# Varying an antibody Fv against a Nitrospira MazG domain protein

The target was the NTP pyrophosphohydrolase MazG putative catalytic core domain-containing protein from Nitrospira.

Target sequence: MDANELSVVRGLINEAGRWHRESIAAHERGDDVGFNHAQEMFLRFGERINEMLGMTPPNWDEVVRLSEELSSATPKSL

Starting Fv, with heavy (HC) and light (LC) chains each numbered sequentially: VH: EVQLQQSGAELVKPGASVKLSCTSSGFTSTSKYVQWVKQRPEEGLEWIGRINTGNGNTKYDPKFQGKATITVDTSSNTAYLQLNSLTSEDTALYYCTRGKYYNLFTMQYWGQGTLVTVSA VL: DIQMTQSPASLSASVGETVTITCRASGNIGKFLSWFQQKQGKSPQLLVYSAYYLADGVPSRFSGSGSGTQYSLKINSLQPEDFGTYYCQHHSGYLPTFGGGTKLEIK

The predicted pose of the binder on its target:
């Protein structure tokens, strides 16, 4: 994977993680429409990640693991 | 391996209450939400409600408001379903279920079910 | 309020046949649909989630399809162990509901 492809994949992983976190936040505030939208966005970015990484069949646990790994490179409140 | 262990069968009289338990083990990548499903004999599945095990927030099917109360004890990784004012319509198998972390409300993991029999 | 209408209610087929079970939602559920198999006396088991993805350990002869309000479960090359009852269920943020079930009997 070249540097440009790696940069695209990192961007997709970051977006997938962002939407996954937003889906939790939307649910917790009672926003059903926002939850569905966030989950749809997570799936779209996750599908691109699976495709680009050649994960056949799709490996959603790996998408989440990569997203958490990328997020821990940036400090976050727990 | 994620496992959901449910409490044993209950034989109860009309008007009584019961409290069913569901203890989770082996989880590292599961949804924090525990959901409960009812199945009457020879019938389909009904969603009762769910609880966020981190903060105790619940959501119920309106048909179960007042009938069902879902709680959690985080120190024991146990969720509870309390059923009140039991009638013969409450005779059913009750399942707890959890999803995977990445898709919060899927029902990947199921307990073995708890049979509640309401008998005069 | 999203209602799931599942068809057929029952189905008989021979080993080796391909069968399709359908599920219609009364509103758009955004591909958040699961398929379950329940064998007599056992807990339901997840087959498909998010309309398309096989759960762990599910044979590739199972596949899900659909979007919006119309979804299908296809079983290619039916095996003796595939008999049982099949349910759809949406797992969107709306109040979740199950389809009425499809009893699959093997001839």
């Amino acid at each position: 994977m070249d540097a440009n492809e790696l940069s695209v994949v990192r961007g997709l992983i970051n977006e997938a993680g962002r939407w996954h976190r937003e889906s939790i936040a939307a649910h917790e505030r009672g926003d059903d429409v926002g939850f569905n939208h966030a989950q749809e966005m997570f799936l779209r970015f996750g599908e691109r990640i699976n495709e680009m990484l050649g994960m056949t069949p799709p490996n959603w646990d790996e998408v989440v693991r990569l997203s958490e790994e990328l997020s821990s490179a940036t400090p976050k409140s727990l | 391996e994620v496992q959901l262990q449910q409490s044993g069968a209950e034989l109860v009289k009309p008007g009584a209450s019961v409290k069913l338990s569901c203890t989770s083990s082996g989880f590292t990548s599961t949804s924090k939400y525990v959901q409960w499903v009812k199945q009457r004999p020879e019938e389909g599945l009904e969603w009762i409600g769910r609880i966020n095990t981190g903060n105790g927030n619940t959501k119920y099917d309106p048909k179960f408001q007042g009938k069902a109360t879902i709680t959690v004890d985080t120190s024991s990784n146990t969720a509870y379903l309390q059923l009140n004012s039991l009638t013969s319509e409450d005779t059913a198998l009750y399942y707890c279920t959890r999803g995977k972390y990445y898709n919060l409300f899927t029902m990947q993991y199921w307990g073995q079910g708890t049979l509640v029999t309401v008998s005069a | 309020d999203i209602q799931m209408t599942q068809s057929p209610a029952s189905l008989s087929a021979s080993v080796g046949e391909t069968v399709t079970i359908t599920c219609r939602a009364s509103g758009n559920i955004g591909k958040f649909l699961s398929w379950f198999q329940q064998k007599q006396g056992k807990s339901p088991q997840l087959l498909v989630y998010s309309a398309y993805y096989l759960a762990d350990g599910v044979p590739s002869r199972f596949s899900g399809s659909g979007s919006g309000t119309q979804y299908s479960l296809k079983i290619n090359s039916l095996q003796p162990e595939d008999f049982g009852t099949y349910y759809c269920q949406h797992h969107s943020g709306y109040l979740p509901t199950f389809g009425g079930g499809t009893k699959l009997e093997i001839k």

Every structure and binding outcome described here was predicted by computation, and none was measured.

## HC CDR3 and the light-chain loops

The first variant, with glutamine in place of HC Tyr101 and lysine in place of LC Gly93, ranked lower for predicted binding than the starting Fv, which remained the working design. HC Tyr101 had rested against target His20 and Val64, with a backbone hydrogen bond to His20, while the LC Gly93 backbone had bonded to target Asn36. The variant could not be placed reliably on the target, so its contacts offered no explanation.

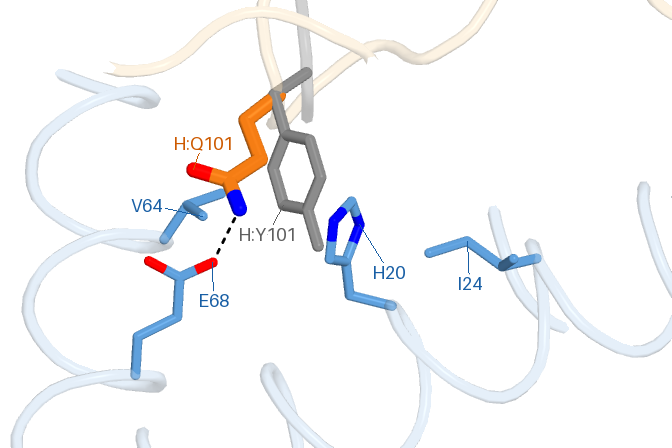
Glutamine in place of HC Tyr101 near target His20, Ile24, Val64 and Glu68, with the old side chain gray, the new one orange and target residues blue. These views use one predicted model apiece and draw its polar contacts as dashes; the text counts only contacts that most of the models share.

Phenylalanine in place of HC Leu104, leucine in place of HC Phe105 and asparagine in place of LC Ser50 together seemed highly favorable to predicted binding, and all were carried forward. HC Phe104 kept the leucine's contacts with target Ile24 and Phe35 and added Ser23 and His27. HC Leu105 held Phe35 but gave up His27, and LC 50 still only grazed target Leu43. Moving the ring one position earlier may have covered this helical surface better, although HC Lys100 lost its salt bridge to target Asp61.

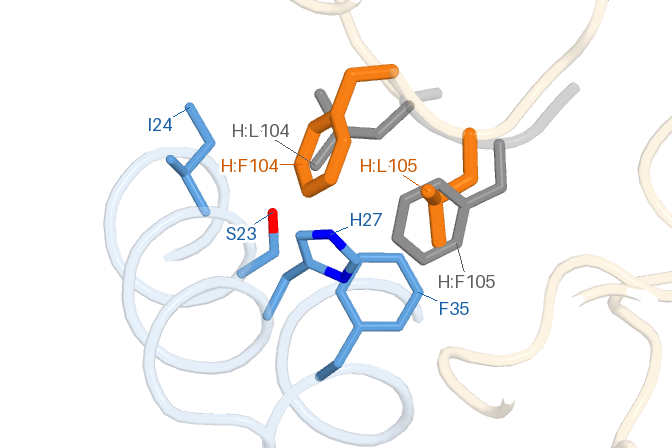
Phenylalanine in place of HC Leu104 and leucine in place of HC Phe105, with target Ser23, Ile24, His27 and Phe35.

Relative to the working design, proline in place of LC Ser92 and lysine in place of LC Gly93 made the modelled interaction weaker and were dropped. The old residues had lightly touched the region around target Phe35 and Asn36. The proline merely brushed target His27, and the lysine formed no salt bridge with nearby Asp32. Such faint contacts did not explain the loss.

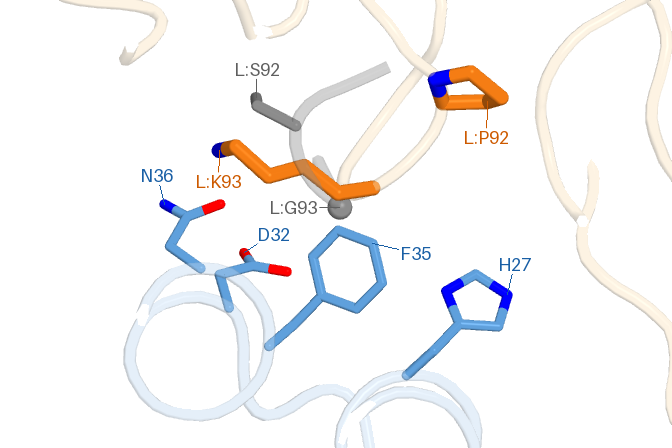
Proline in place of LC Ser92 and lysine in place of LC Gly93, with target His27, Asp32, Phe35 and Asn36.

Histidines in place of HC Asn103 and HC Leu105 brought a loss in predicted affinity, and neither was kept. HC Asn103 had packed against target Gln39 and hydrogen-bonded to it, whereas histidine offered only a backbone bond. HC His105 still met target Phe35. Farther away, HC Tyr33 and HC Asn52 lost their hydrogen bonds to target Glu28, suggesting that the disturbance spread to neighboring loops.

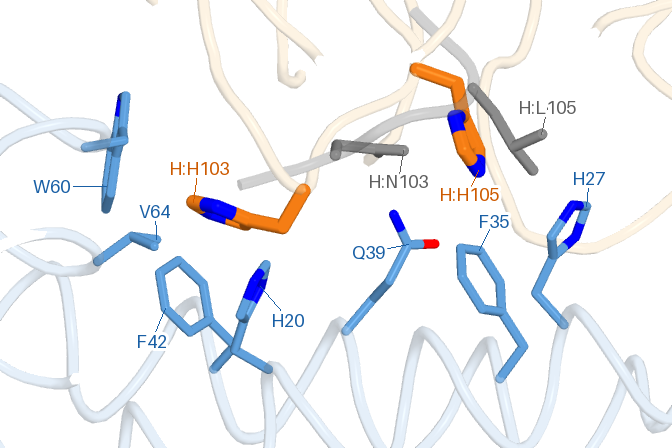
Histidines in place of HC Asn103 and HC Leu105, with target residues including Phe35 and Gln39.

Benchmarked against the working design, a variant with isoleucine in place of HC Leu105, leucine in place of LC Lys31 and asparagine in place of LC Phe32 ranked lower for predicted binding and was set aside. The isoleucine reached target His27 as well as Phe35, and LC 31 made no lasting contact in either form. LC Asn32, however, barely reached target Asn36 and Gln39, where the ring had packed. That loss may have mattered, as may the disappearance of the HC Tyr101 backbone bond to target His20.

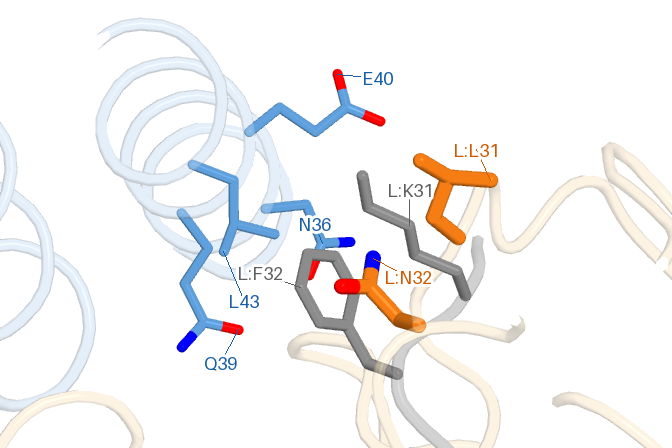
Leucine in place of LC Lys31 and asparagine in place of LC Phe32, with target Asn36, Gln39, Glu40 and Leu43.

## Around target Trp60 and Asp61

Serine in place of HC Tyr102, together with valine in place of HC Thr106, appeared favorable to modelled binding, and both joined the working design. The tyrosine had lain against target Phe42 and Trp60, with backbone bonds to His20, Gln39 and Asp61. Serine packed against Trp60 and Asp61 and bonded to Asp61 through both backbone and side chain. HC 106 made no steady contact before or after, so a better fit of the small serine was the likelier cause, though it was not tested alone.

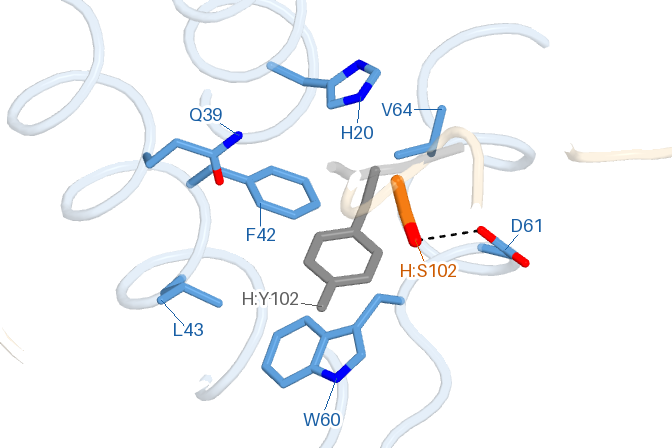
Serine in place of HC Tyr102, with target residues including Phe42, Trp60 and Asp61.

Histidine in place of HC Lys100, leucine in place of HC Phe104 and histidine in place of LC Tyr49 made the predicted interaction far weaker and were discarded. HC His100 gained a hydrogen bond to target Asp61, but HC Leu104 retained only Ile24, losing Ser23, His27 and Phe35. At framework position LC 49, both packing and hydrogen bonding to target Trp60 vanished. Removing these aromatic contacts probably outweighed the new bond.

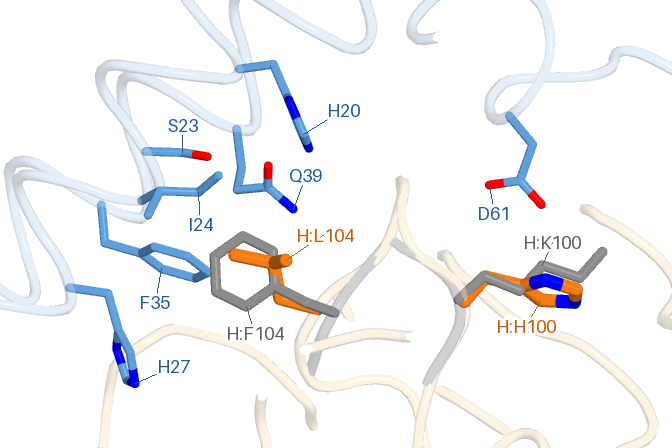
Histidine in place of HC Lys100 and leucine in place of HC Phe104, with target residues including Ile24, Phe35 and Asp61.

The variant with glutamate in place of HC Ser102, histidine in place of LC Tyr53 and tryptophan in place of LC Tyr94 showed a large loss in computed affinity and was not kept. HC Ser102 had bonded to target Asp61, LC Tyr53 had engaged Glu47, Pro58 and Trp60, and LC Tyr94 had leaned on Asp32. Repulsion between the new glutamate and Asp61 was plausible, but no dependable model of the complex emerged to support it.

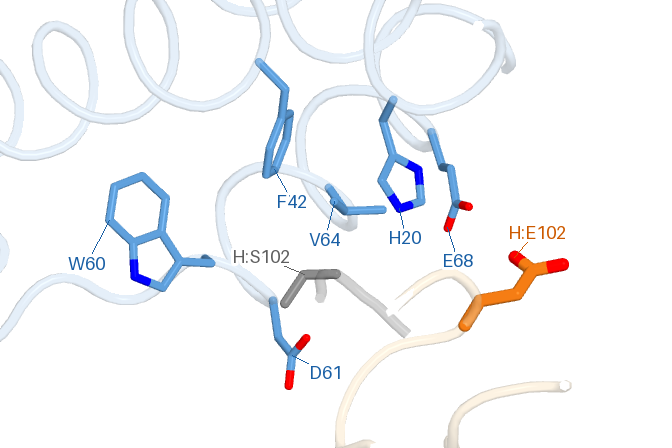
Glutamate in place of HC Ser102, laid onto the working design's pose, with target residues including Trp60 and Asp61.

## Around target Phe35, Asn36 and Gln39

With leucine in place of LC Phe32 as its only replacement, the next variant ranked higher for predicted binding and became the working design. Leucine kept the packing against target Asn36 and Gln39 and let go of Glu40. HC Ser102 meanwhile gained contact with target Val64 and lost its packing and backbone bond with Asp61. The contacts did not clearly explain the gain, though a compact nonpolar side chain may have sat more comfortably against this helix.

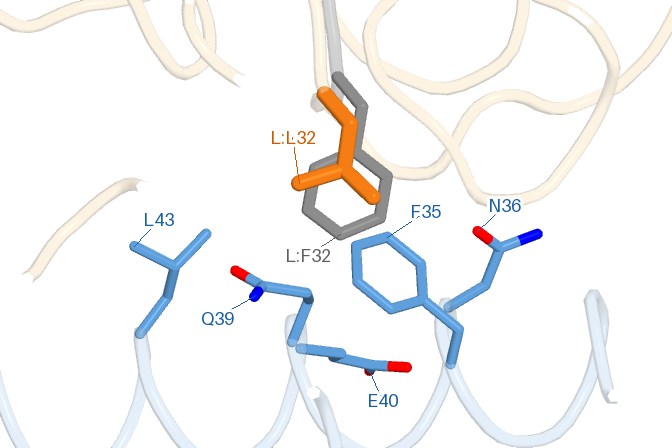
Leucine in place of LC Phe32, with target residues including Asn36, Gln39 and Glu40.

Tyrosine in place of HC Ser102, arginine in place of HC Asn103 and isoleucine in place of LC His91 seemed unfavorable to predicted binding and were left out. The tyrosine met target His20, Phe42 and Trp60 but lacked serine's hydrogen bond to Asp61. The other two positions had little contact in either form. LC Tyr49 also lost its packing against target Trp60, and LC Tyr53 its bond to Glu47, perhaps because the added bulk displaced them.

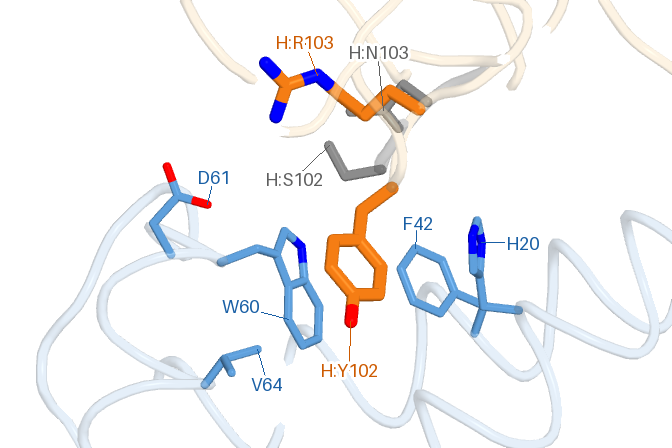
Tyrosine in place of HC Ser102 and arginine in place of HC Asn103, with target residues including Phe42, Trp60 and Asp61.

On its own, proline in place of LC Gly93 made the modelled interaction far weaker, so glycine stayed. Proline added packing against target Asp32 and Phe35, but the backbone hydrogen bond to Asn36 disappeared, as did the bond from HC Arg50 to target His27. Proline has no backbone amide hydrogen and restricts how a loop can turn, so the result suggested that glycine's backbone mattered more here than extra packing.

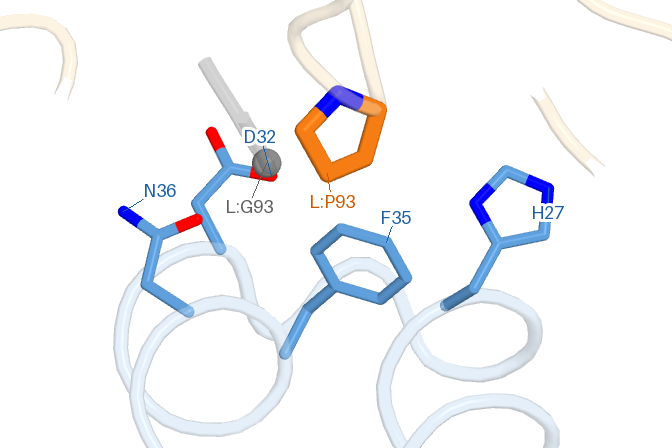
Proline in place of LC Gly93, with target His27, Asp32, Phe35 and Asn36.

## The target helix from His20 to Glu28

Leucine in place of HC Tyr33 with asparagine in place of LC Ser92 gave a loss in predicted affinity, and the pair was dropped. The tyrosine had covered target His27 and Glu28 and hydrogen-bonded to Glu28. Leucine, with no hydroxyl to offer, touched target His27 and Leu78, and HC Asn57 also lost its Glu28 bond. New packing between LC Asn92 and target Asn36 apparently could not offset the thinner polar network.

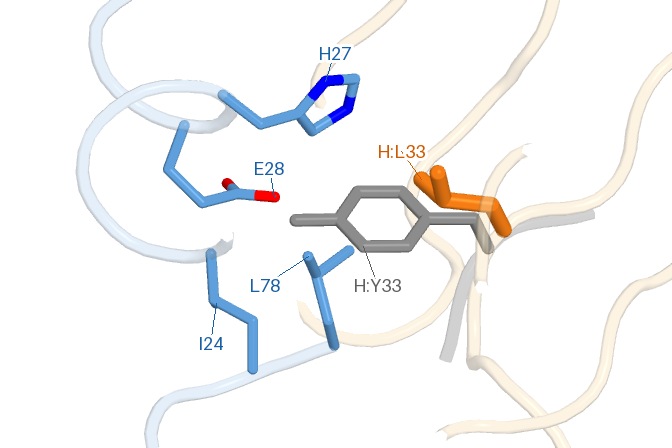
Leucine in place of HC Tyr33, with target Ile24, His27, Glu28 and Leu78.

Compared with the working design, a variant with glutamate in place of HC Arg50, valine in place of HC Tyr101 and tyrosine in place of HC Phe104 ranked higher for predicted binding, and all three were adopted. HC Glu50 kept the hydrogen bond and packing with target His27 despite the reversed charge, and HC Lys59 now engaged His27 too. HC Val101 held target Val64, left His20 and Ile24, and made a backbone bond to Asp61.

HC Tyr104 traded packing against target His27 for His20 and added hydrogen bonds to the Ser23 side chain and the backbone of Ser23 and Ile24. Its hydroxyl plausibly anchored an already well-packed ring, but the credit could not be divided among the replacements.

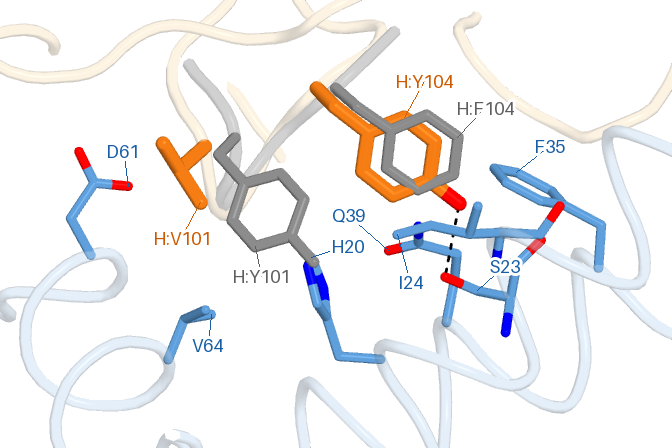
Valine in place of HC Tyr101 and tyrosine in place of HC Phe104, with target residues including Ser23, Ile24, Asp61 and Val64.

## The HC CDR3 tip and its light-chain neighbors

Glycine in place of HC Ser102 seemed inconsequential for predicted binding, and serine was retained. Glycine kept the backbone bond to target Asp61 while giving up the side-chain bond and the packing against Phe42, Trp60 and Asp61. This implied that serine's value lay more in its small size than in its hydroxyl.

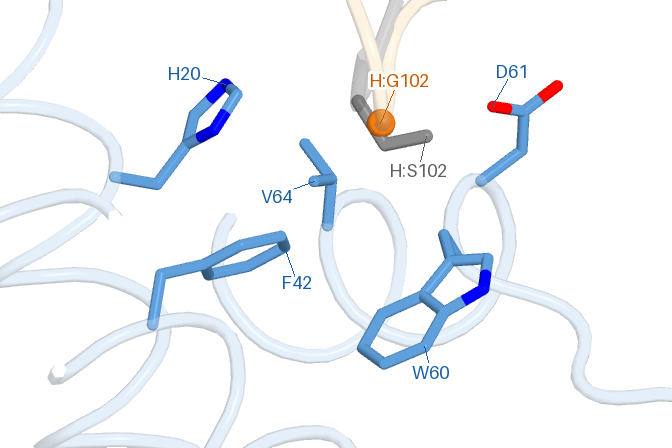
Glycine in place of HC Ser102, with target residues including Phe42, Trp60 and Asp61.

Tyrosine in place of LC Leu32, arginine in place of LC Tyr53 and proline in place of LC Ser92 made the computed interaction much weaker, and none was kept. LC Tyr32 only skimmed target Asn36 and Gln39. LC Arg53 formed a salt bridge with target Glu47 and still met Trp60, but no longer packed against Glu47 or Pro58, while LC Pro92 settled against Phe35. LC Tyr49 lost its hold on Trp60, and HC Asn55 its bond to Glu28. The salt bridge seemingly could not repay these scattered losses.

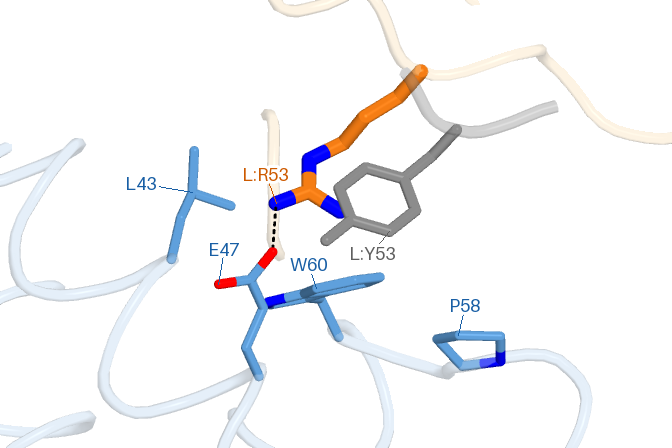
Arginine in place of LC Tyr53, with target Leu43, Glu47, Pro58 and Trp60.

Tyrosines in place of HC Val101 and HC Ser102, with leucine in place of HC Tyr104, restored the starting residues there and brought a loss in predicted affinity, leaving the working design unchanged. HC Tyr101 regained target His20 and bonded to Glu68, but neither new tyrosine hydrogen-bonded to Asp61. HC Leu104 touched target Ser23 and Ile24 without bonding to them and missed His20 and Phe35. The lost contacts were presumably worth more than those gained.

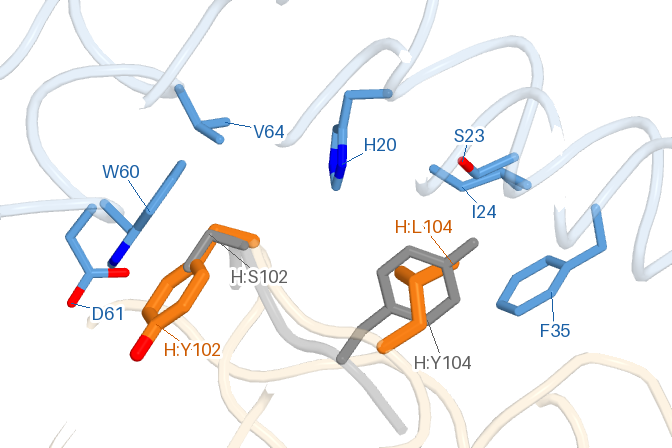
Tyrosine in place of HC Ser102 and leucine in place of HC Tyr104, with target residues including Ser23, Ile24 and Asp61.

The variant with tyrosine in place of HC Ser102 and phenylalanine in place of HC Tyr104 ranked below the working design for predicted binding and was set aside. Packing was largely preserved, but HC 101 and HC 102 lost their hydrogen bonds to target Asp61, and HC 104 lost those to Ser23 and Ile24. Similar surface coverage apparently did not substitute for polar anchoring.

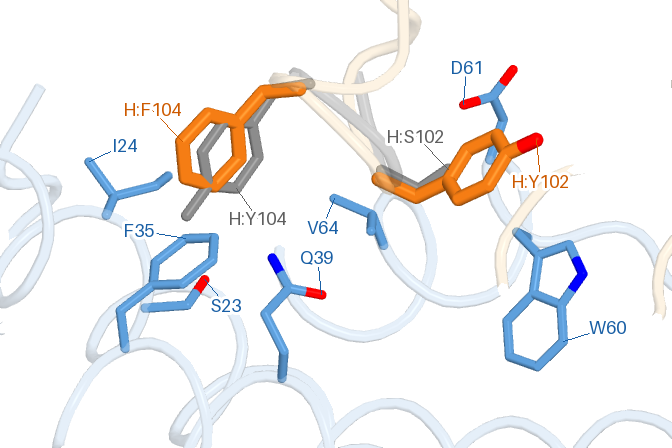
Tyrosine in place of HC Ser102 and phenylalanine in place of HC Tyr104, with target residues including Ser23, Ile24 and Asp61.

Tyrosines in place of HC Ser102 and HC Leu105 appeared highly unfavorable to modelled binding and were rejected. HC Tyr102 lay against target Asp61 and Val64, losing Phe42, Trp60 and the Asp61 hydrogen bonds. HC Tyr105 kept target Phe35 and exchanged His27 for packing and a hydrogen bond with Gln39. HC Val101 lost its contacts with Asp61 and Val64, suggesting that the large rings pushed the loop out of position.

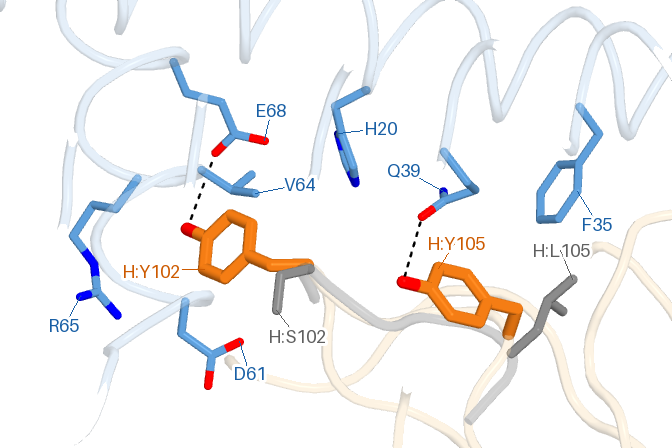
Tyrosines in place of HC Ser102 and HC Leu105, with target residues including Phe35, Gln39, Asp61 and Val64.

## The whole interface

The best design overall carried Glu50, Val101, Ser102, Tyr104, Leu105 and Val106 in the HC, and Leu32 and Asn50 in the LC. It ranked far above the starting Fv for predicted binding, and its interface was modelled with confidence.

Final sequence: VH: EVQLQQSGAELVKPGASVKLSCTSSGFTSTSKYVQWVKQRPEEGLEWIGEINTGNGNTKYDPKFQGKATITVDTSSNTAYLQLNSLTSEDTALYYCTRGKVSNYLVMQYWGQGTLVTVSA VL: DIQMTQSPASLSASVGETVTITCRASGNIGKLLSWFQQKQGKSPQLLVYNAYYLADGVPSRFSGSGSGTQYSLKINSLQPEDFGTYYCQHHSGYLPTFGGGTKLEIK

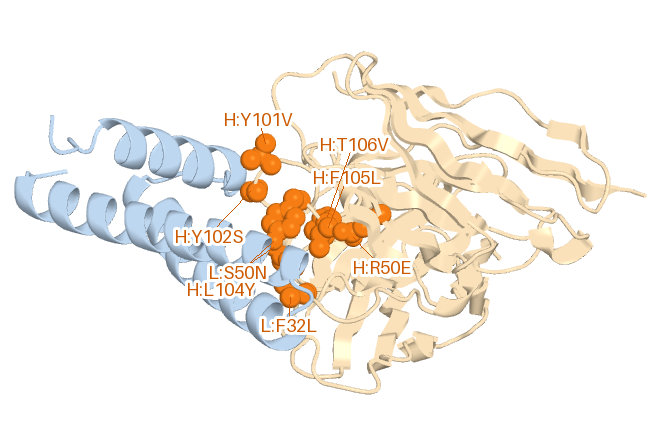
The final complex, with the target pale blue, the binder pale orange and side chains that differ from the start as orange spheres.

The predictions favored an HC CDR3 that spanned the target from Ser23, Ile24 and Phe35 to Trp60, Asp61 and Val64. That meant an aromatic ring at HC 104, preferably a hydrogen-bonding tyrosine, with leucine at HC 105 and a small residue, serine or glycine, at HC 102. Valine served at HC 101, where its backbone joined that of HC 102 in bonding to Asp61. Most of these preferences were inferred from combined replacements.

Around that loop, the predictions favored keeping HC Tyr33 and the asparagines at HC 52, 55 and 57 as hydrogen-bond partners for target Glu28, with HC Glu50 and HC Lys59 at target His27. In the light chain they favored leucine at LC 32 against target Asn36 and Gln39, glycine at LC 93, and tyrosines at LC 49 and LC 53 against target Trp60.

The clearest replacement to avoid was proline at LC 93, which sharply reduced predicted binding by itself. Variants also fared worse whenever they reintroduced bulk or added negative charge at HC 102, removed the ring at HC 104, introduced a polar ring at HC 105, or gave up the tyrosines at HC 33, LC 49 or LC 53.